# Designing a minibinder for Streptomyces gluconokinase

Target, Streptomyces gluconokinase: MSTPHVVVVMGVSGTGKSTVGRLLADRLGVPYAEADEFHPPANIAKMSAGSPLDDSDREPWLDAIGAWAASRTGLGGVVSCSALKRVYRDRLRAAAPGLFFVHLAGDRELIAGRLAQREDHFMPGALLDSQFTTLEPLRCDEHGTTVPVMAEPAEITERAAAALAGAGEPPVHPRPHPQPEADLAGTENSTERSRGSN

Starting minibinder: SDREEMAAYYSDMMEGQQAYDDLQEVQNSDASEERKRELKRDFRAYMQWQIERYEKIARDNPKAQAPLRFFRRIYEQVQ

Predicted starting complex, target first:
């Protein structure tokens, strides 16, 4: 019996994090959560009053997501969270060391085109560009994979599920074999090295 | 569900928060004046779009008042 992963689906706006996250959770038979469900009441109150959050406000939010992920250890789960900076991913990982990150990656023009076609969304070009500037791709020492978003959500979901099956057990201790960035991913990501399947 | 609806509102506010953070970072950097102007223009357009959107939603949904206040307040802070 394989140990199910707790998965973070990450990426910039327009990559389909929630759509793929829900499909992946259904595919794996595990619960799905949106990261923005976990804001502490103080953050909710601050935003509701019109005040921006600062870095110290993000920490309890990331800790709440991490606590949920830790509660799913051995049971599995999927959460969608942009998680654009390494420091955010490190904080989640501190709470739930076995997290597997799925980075939904696409080039700027592909993402801009998809956002422009959505009737219920508006993302002007310079704002989208700033997300790509903020994005710190998965590093080779991070447990996860990068999946290109050229395909339909169902195919993206199957690629993510296959990567999880190939990853095996969540790491108990770090391994020293980083992989080169995959050409299609455009990020520094550890390619799967066998650790057993789910 | 009410939880999924509220998560969508918070997701929209967090997208706006990210846009605000990016604008502040670029405004305080040595980026070109053209880059600063373009980002500010797009930021204000995005906030106006969200304000108009949430004005419609909030007519029938009191919970949408919070994102509406958020977008209005941030929009007012960025001239």
């Amino acid at each position: 019996m394989s140990t199910p992963h707790v998965v973070v689906v990450m990426g910039v706006s327009g990559t389909g994090k929630s759509t793929v996250g829900r499909l992946l959770a259904d595919r794996l038979g595990v619960p799905y959560a949106e990261a923005d469900e976990f804001h502490p009441p103080a953050n909710i109150a601050k935003m509701s009053a019109g005040s921006p959050l600062d870095d110290s406000d993000r920490e309890p939010w990331l800790d709440a997501i991490g606590a949920w992920a830790a509660s799913r250890t051995g049971l599995g789960g999927v959460v969608s969270c942009s998680a654009l900076k390494r420091v955010y991913r490190d904080r989640l990982r501190a709470a739930a060391p076995g997290l597997f990150f799925v980075h939904l990656a696409g080039d700027r023009e592909l993402i801009a085109g998809r956002l422009a076609q959505r009737e219920d969304h508006f993302m002007p070009g310079a704002l989208l560009d700033s997300q790509f500037t903020t994005l710190e791709p998965l590093r080779c020492d991070e447990h996860g994979t990068t999946v290109p978003v050229m395909a339909e959500p169902a195919e993206i979901t199957e690629r993510a599920a296959a990567a999880l099956a190939g990853a095996g057990e969540p790491p108990v201790h770090p391994r020293p074999h980083p992989q080169p960035e995959a050409d299609l991913a455009g990020t520094e990501n550890s390619t799967e090295r066998s650790r057993g399947s789910n | 569900s009410d939880r999924e609806e509220m998560a969508a509102y918070y997701s929209d506010m967090m997208e706006g928060q990210q846009a605000y953070d990016d604008l502040q970072e670029v405004q305080n950097s040595d980026a070109s004046e053209e880059r600063k102007r373009e980002l500010k223009r797009d930021f204000r357009a995005y906030m106006q779009w969200q304000i108009e959107r949430y004005e419609k939603i909030a007519r029938d949904n009191p919970k949408a008042q919070a994102p509406l206040r958020f977008f209005r307040r941030i929009y007012e802070q960025v001239q």

Every structure and outcome here is a computational prediction, and none has been checked in the lab.

## Helices 1 and 3

What does A19Q do in the first step? Ala19, on the binder's helix 1, rests against the target's Leu127.

Result: The design ranks lower. Gln19 also reaches the target's Met123, but the binder's Asp22 loses its hydrogen bond to target Ser130, so the longer side chain may unsettle its neighbors.

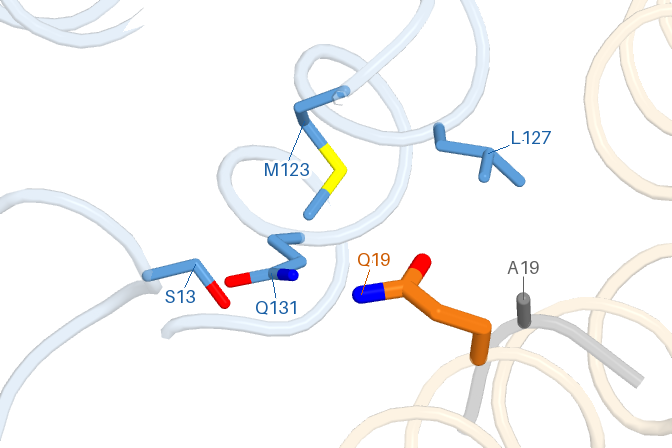
A19Q near target Met123 and Leu127, with the old side chain gray, the new one orange and target residues blue. Only one of the repeated predictions is pictured each time, with dashes for its possible hydrogen bonds; the text follows the consensus of the predictions, so the two can differ.

What about I74M on helix 3, where isoleucine only grazes the target's Gly50?

Result: Predicted binding is improved, making this the best design so far. Met74 packs against the target's Pro52, probably because its unbranched, flexible side chain reaches a nonpolar ring that isoleucine misses.

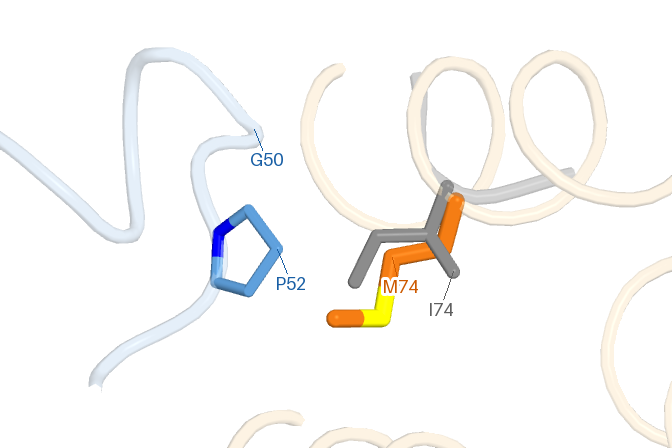
I74M beside target Gly50 and Pro52.

How does Y10H fare? The helix 1 tyrosine now lies against the target's His39 and Ile44.

Result: The variant is expected to be a weaker binder, so Tyr10 stays. The smaller ring keeps Ile44 but loses His39, which may account for the drop.

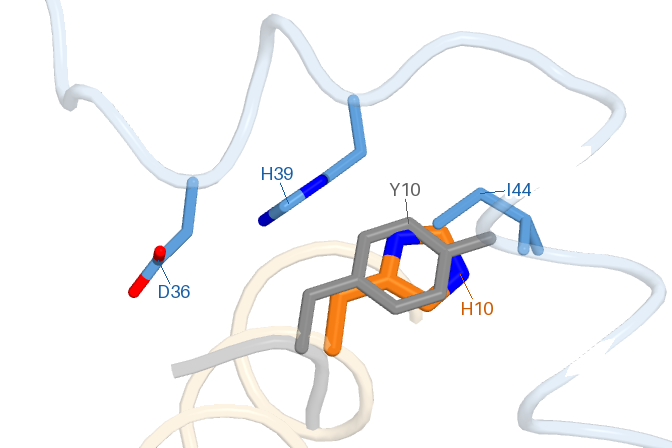
Y10H with target Asp36, His39 and Ile44.

What happens with E15N/Y20F/D22N/L39M? Glu15 hydrogen-bonds to the target's Ser13 and His121, and Asp22 to its Ser130 and Thr134. Tyr20 touches target Pro52, while Leu39, on helix 2, covers target Ala126 and Leu127.

Result: Predicted binding is sharply reduced, and the set is dropped. Phe20 and Met39 keep the old contacts, but Asn15 makes no lasting contact and Asn22 bonds only to Thr134. Lost hydrogen bonds are a plausible cause, though no substitution can be singled out.

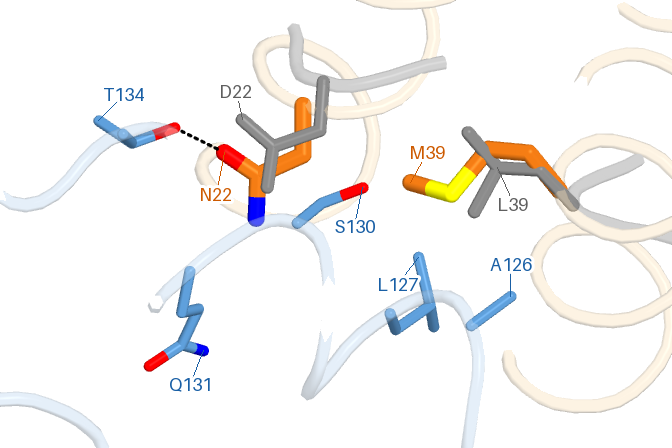
D22N and L39M near target Ala126, Leu127, Ser130 and Thr134.

How does the pair A19Q/A66P behave? Ala19 touches the target's Leu127, and Ala66, on helix 3, its Ser48.

Result: It ranks far below the best design so far. Both contacts survive, but the binder's Glu15 loses its bond to target His121. Proline lacks a backbone NH and may strain helix 3, although the two effects cannot be separated.

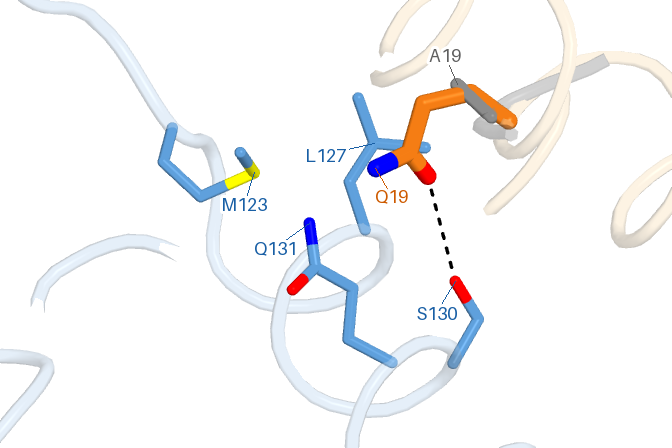
A19Q near target Met123, Leu127 and Ser130.

And Q17S/A19Q? Gln17 lies against the target's Pro52 and Leu53 and hydrogen-bonds to the Leu53 backbone; Ala19 still meets target Leu127.

Result: This design is predicted to bind more tightly, and both substitutions are kept. The new residues hold the same contacts, while the binder's Glu15 trades target His121 for Gln131. Since A19Q alone hurt the starting design, compact Ser17 may be what helps, but it is never tried by itself.

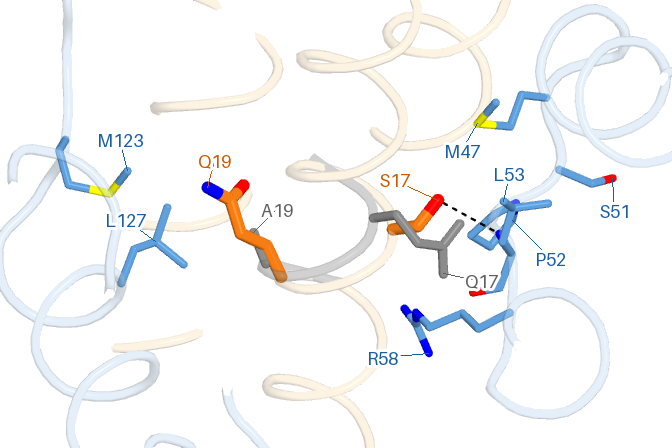
Q17S and A19Q with target Pro52, Leu53 and Leu127.

## Helix 2 and the helix 1 residue at position 10

What comes of Y10H/W49F? Tyr10 contacts the target's His39 and Ile44, and Trp49, on helix 2, lies along its Asp120, His121 and Phe122.

Result: Predicted binding is greatly reduced, and neither is adopted. His10 again loses His39. Phe49 keeps all three partners, though its smaller ring may cover them less fully.

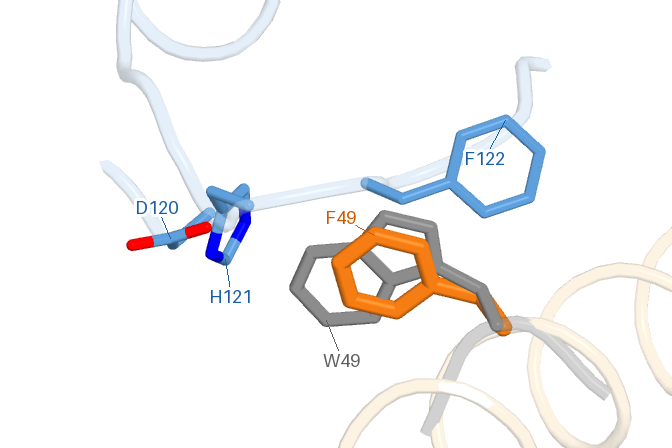
W49F against target Asp120, His121 and Phe122.

What does Y10H do alone on this background, with Tyr10 still against the target's His39 and Ile44?

Result: The design ranks lower and is set aside, with His10 touching only Ile44. The drop is smaller than in the previous step, suggesting that W49F carries a cost of its own.

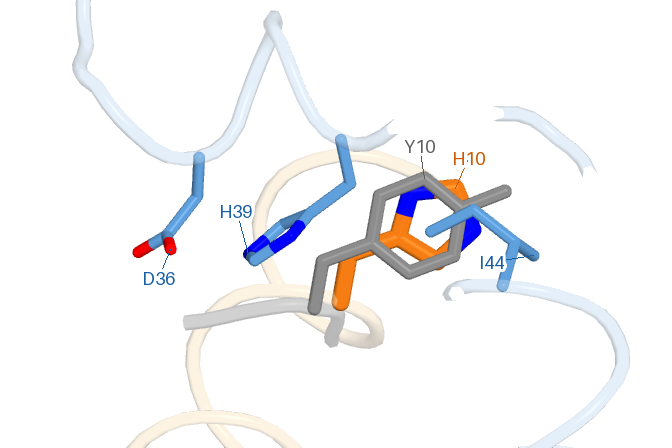
Y10H near target Asp36, His39 and Ile44.

How does helix 2 respond to L39F/D42I? Leu39 sits on the target's Ala126 and Leu127. Asp42 touches target Pro124 and Ala126 and hydrogen-bonds to the Ala126 backbone.

Result: A much weaker binder is expected, so the original pair stays. Phe39 makes only glancing contact, and Ile42 reaches Leu127 but cannot supply the hydrogen bond. Aspartate likely suits this spot because backbone NH groups at the start of a target helix welcome a negative charge, though either substitution could be responsible.

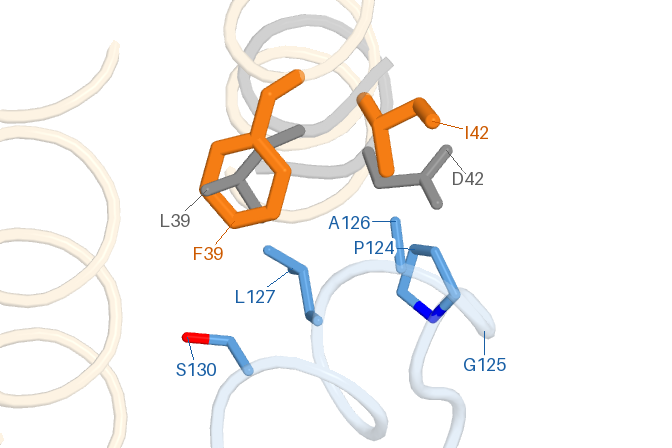
L39F and D42I along target Pro124 to Leu127 and Ser130.

## Across the three-helix face

What follows from M14I/Q27L/R35W/R73Q? Met14 contacts the target's His39, Leu53, Arg58 and Trp61, and Arg73 its Gly50. Gln27 and Arg35 have no lasting partners.

Result: The combination ranks higher and becomes the best design so far. Ile14 settles against target Asp36, His39 and Met47, and Trp35 spreads over target Ala126, Asp129 and Ser130. Gln73 keeps Gly50, while Leu27 stays off the interface. The binder's Gln18 also gains a hydrogen bond to target Arg58, and its Glu25 a salt bridge to target Lys85. Broader coverage may explain the gain, but the credit belongs to the group.

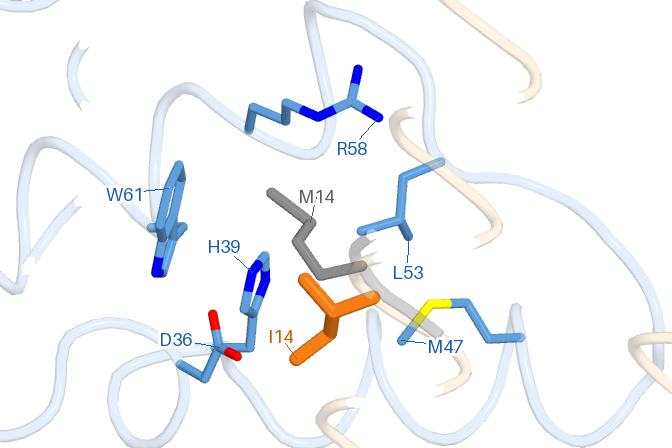
M14I among target Asp36, His39, Met47, Leu53, Arg58 and Trp61.

What is the effect of Y20A/D21E/D42W/W49Y? Tyr20 rests on the target's Pro52, and Asp21 forms a salt bridge with its Arg58. Asp42 bonds to the backbone of target Gly125 and Ala126, and Trp49 lines target Asp120 to Phe122.

Result: The variant is predicted to bind far more weakly and is discarded. The binder shifts on the target. Glu21 keeps the salt bridge, but Ala20 loses contact, Trp42 gives up the backbone bonds and Tyr49 retains only Phe122. Several anchors probably fail together.

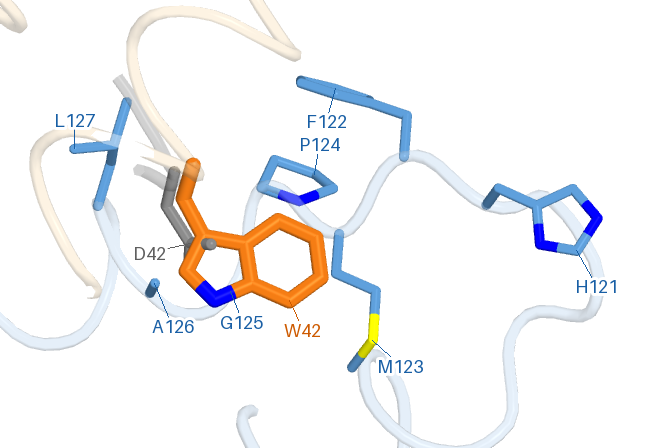
D42W beside target Phe122 through Ala126.

What about Y10R/I14M/S17Q/Q19A, which restores three starting residues? On the target, Tyr10 touches Ile44; Ile14 meets Asp36, His39 and Met47; Ser17 holds Pro52 and Leu53; and Gln19 brushes Met123 and Leu127.

Result: It ranks far lower and is not carried forward. The four positions keep much the same partners, so their contacts explain little. Nearby, the binder's Ser11 and Gln18 lose hydrogen bonds to target Asp36 and Arg58. Placing Arg10 by nonpolar Ile44 may also cost something.

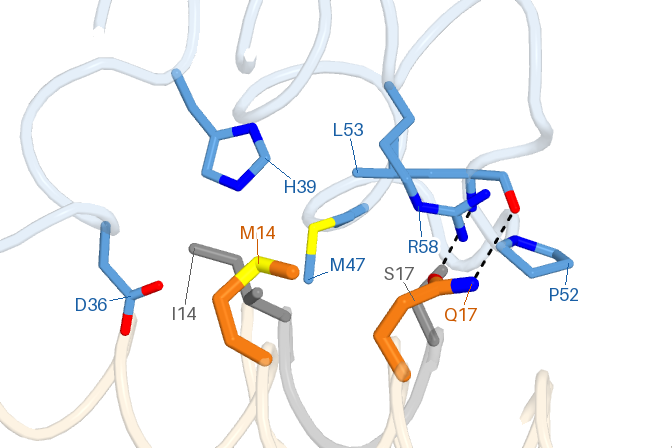
I14M and S17Q with target Asp36, His39, Met47, Pro52 and Leu53.

How does F70V fare? This helix 3 phenylalanine covers the target's Met47, Gly50 and Ser51.

Result: Predicted binding is reduced, so Phe70 remains. Val70 exchanges Met47 for target Pro52, which the binder's Ser17 and Tyr20 no longer touch. Valine seems too small to fill the space without rearranging its surroundings.

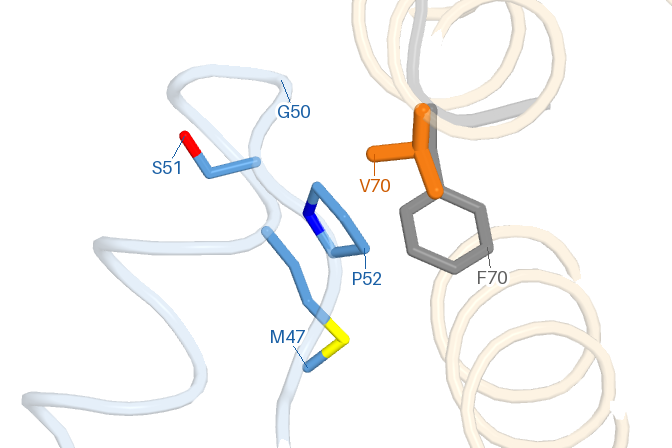
F70V with target Met47, Gly50, Ser51 and Pro52.

What does Y46L do on helix 2, where tyrosine lies against the target's Phe122, Pro124 and Leu127?

Result: Predicted binding is essentially unchanged, and Tyr46 is retained. Leucine touches the same three residues, suggesting that nonpolar bulk matters more here than the ring or hydroxyl.

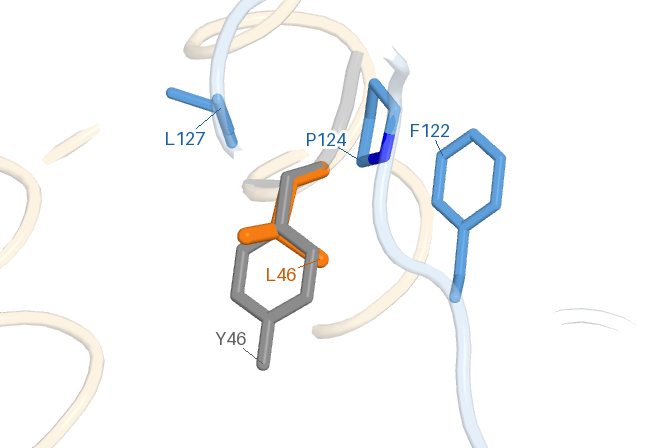
Y46L against target Phe122, Pro124 and Leu127.

What happens with M13A/E25K/F43V/A66S? Met13 contacts the target's Met47, Glu25 pairs with its Lys85, Phe43 skims its Leu127 and Ala66 touches its Ser48.

Result: The design is expected to bind more weakly, and the set is dropped. Lys25 finds a new salt bridge with target Asp55 and Val43 packs against Leu127, but Ala13 and Ser66 hardly reach their partners. That thinner packing may outweigh the gains.

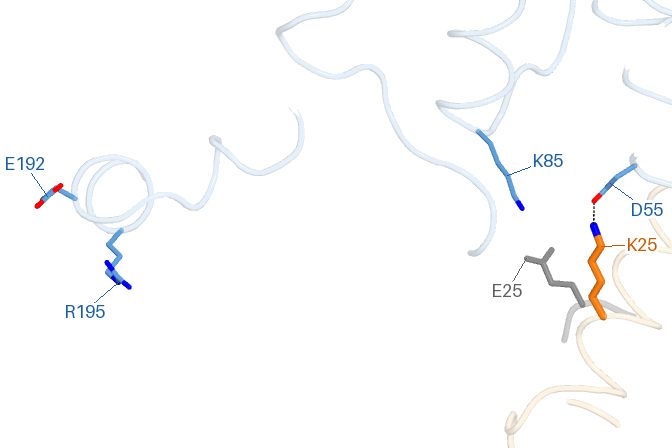
E25K with target Asp55 and Lys85.

How does Y10H/R69H compare? Tyr10 now touches only the target's Ile44. Arg69, on helix 3, rests on target Ala49 and hydrogen-bonds to the backbone of target Ser48.

Result: The pair ranks higher and is kept. His10 holds Ile44, and His69 moves the hydrogen bond to the Ala49 backbone. Histidine may fit this helix end more neatly than a long arginine. Y10H may also cost less now that there is no His39 contact to lose, but neither substitution is tried alone on this background.

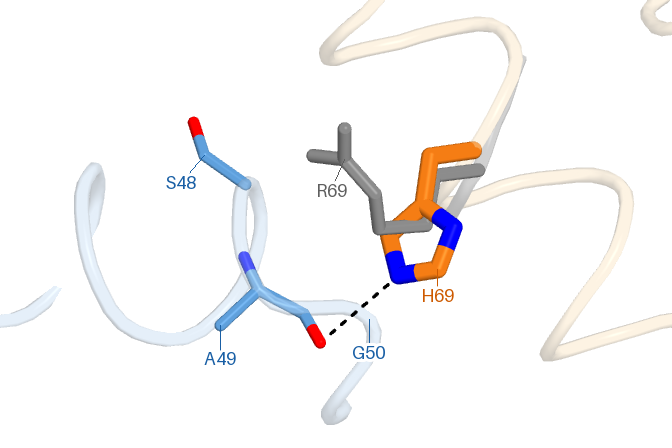
R69H beside target Ser48, Ala49 and Gly50.

## The whole interface

The best design overall ranks far above the start and has a confidently modelled interface. It carries Y10H/M14I/Q17S/A19Q/Q27L/R35W/R69H/R73Q/I74M.

Final sequence: SDREEMAAYHSDMIEGSQQYDDLQEVLNSDASEEWKRELKRDFRAYMQWQIERYEKIARDNPKAQAPLHFFRQMYEQVQ

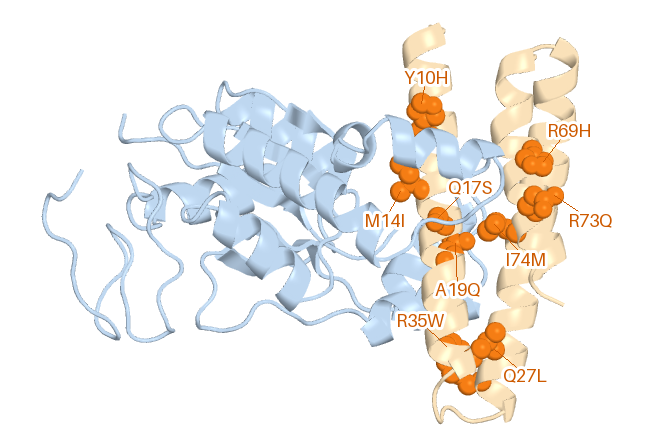
The final complex, with the target pale blue, the binder pale orange and side chains that differ from the start as orange spheres.

The predictions favor a binder that grips two patches. Over the target's Ile44 to Leu53, they favor nonpolar side chains at binder positions 13 and 14, aromatic rings at 20 and 70, and methionine at 74. Ser17 and His69 supply backbone hydrogen bonds, while Gln18 and Asp21 engage target Arg58. Position 10 depends on context: tyrosine does better while it can reach target His39.

Along the target's Asp120 to Ser130, they favor tryptophan at binder positions 35 and 49, leucine at 39, tyrosine or leucine at 46, and aspartate at 42 to meet the backbone.

The models disfavor shrinking Phe70 and, with less certainty because the changes come in groups, shrinking Met13, Tyr20 or Trp49, replacing Asp42 with a hydrophobic residue, or placing proline at 66.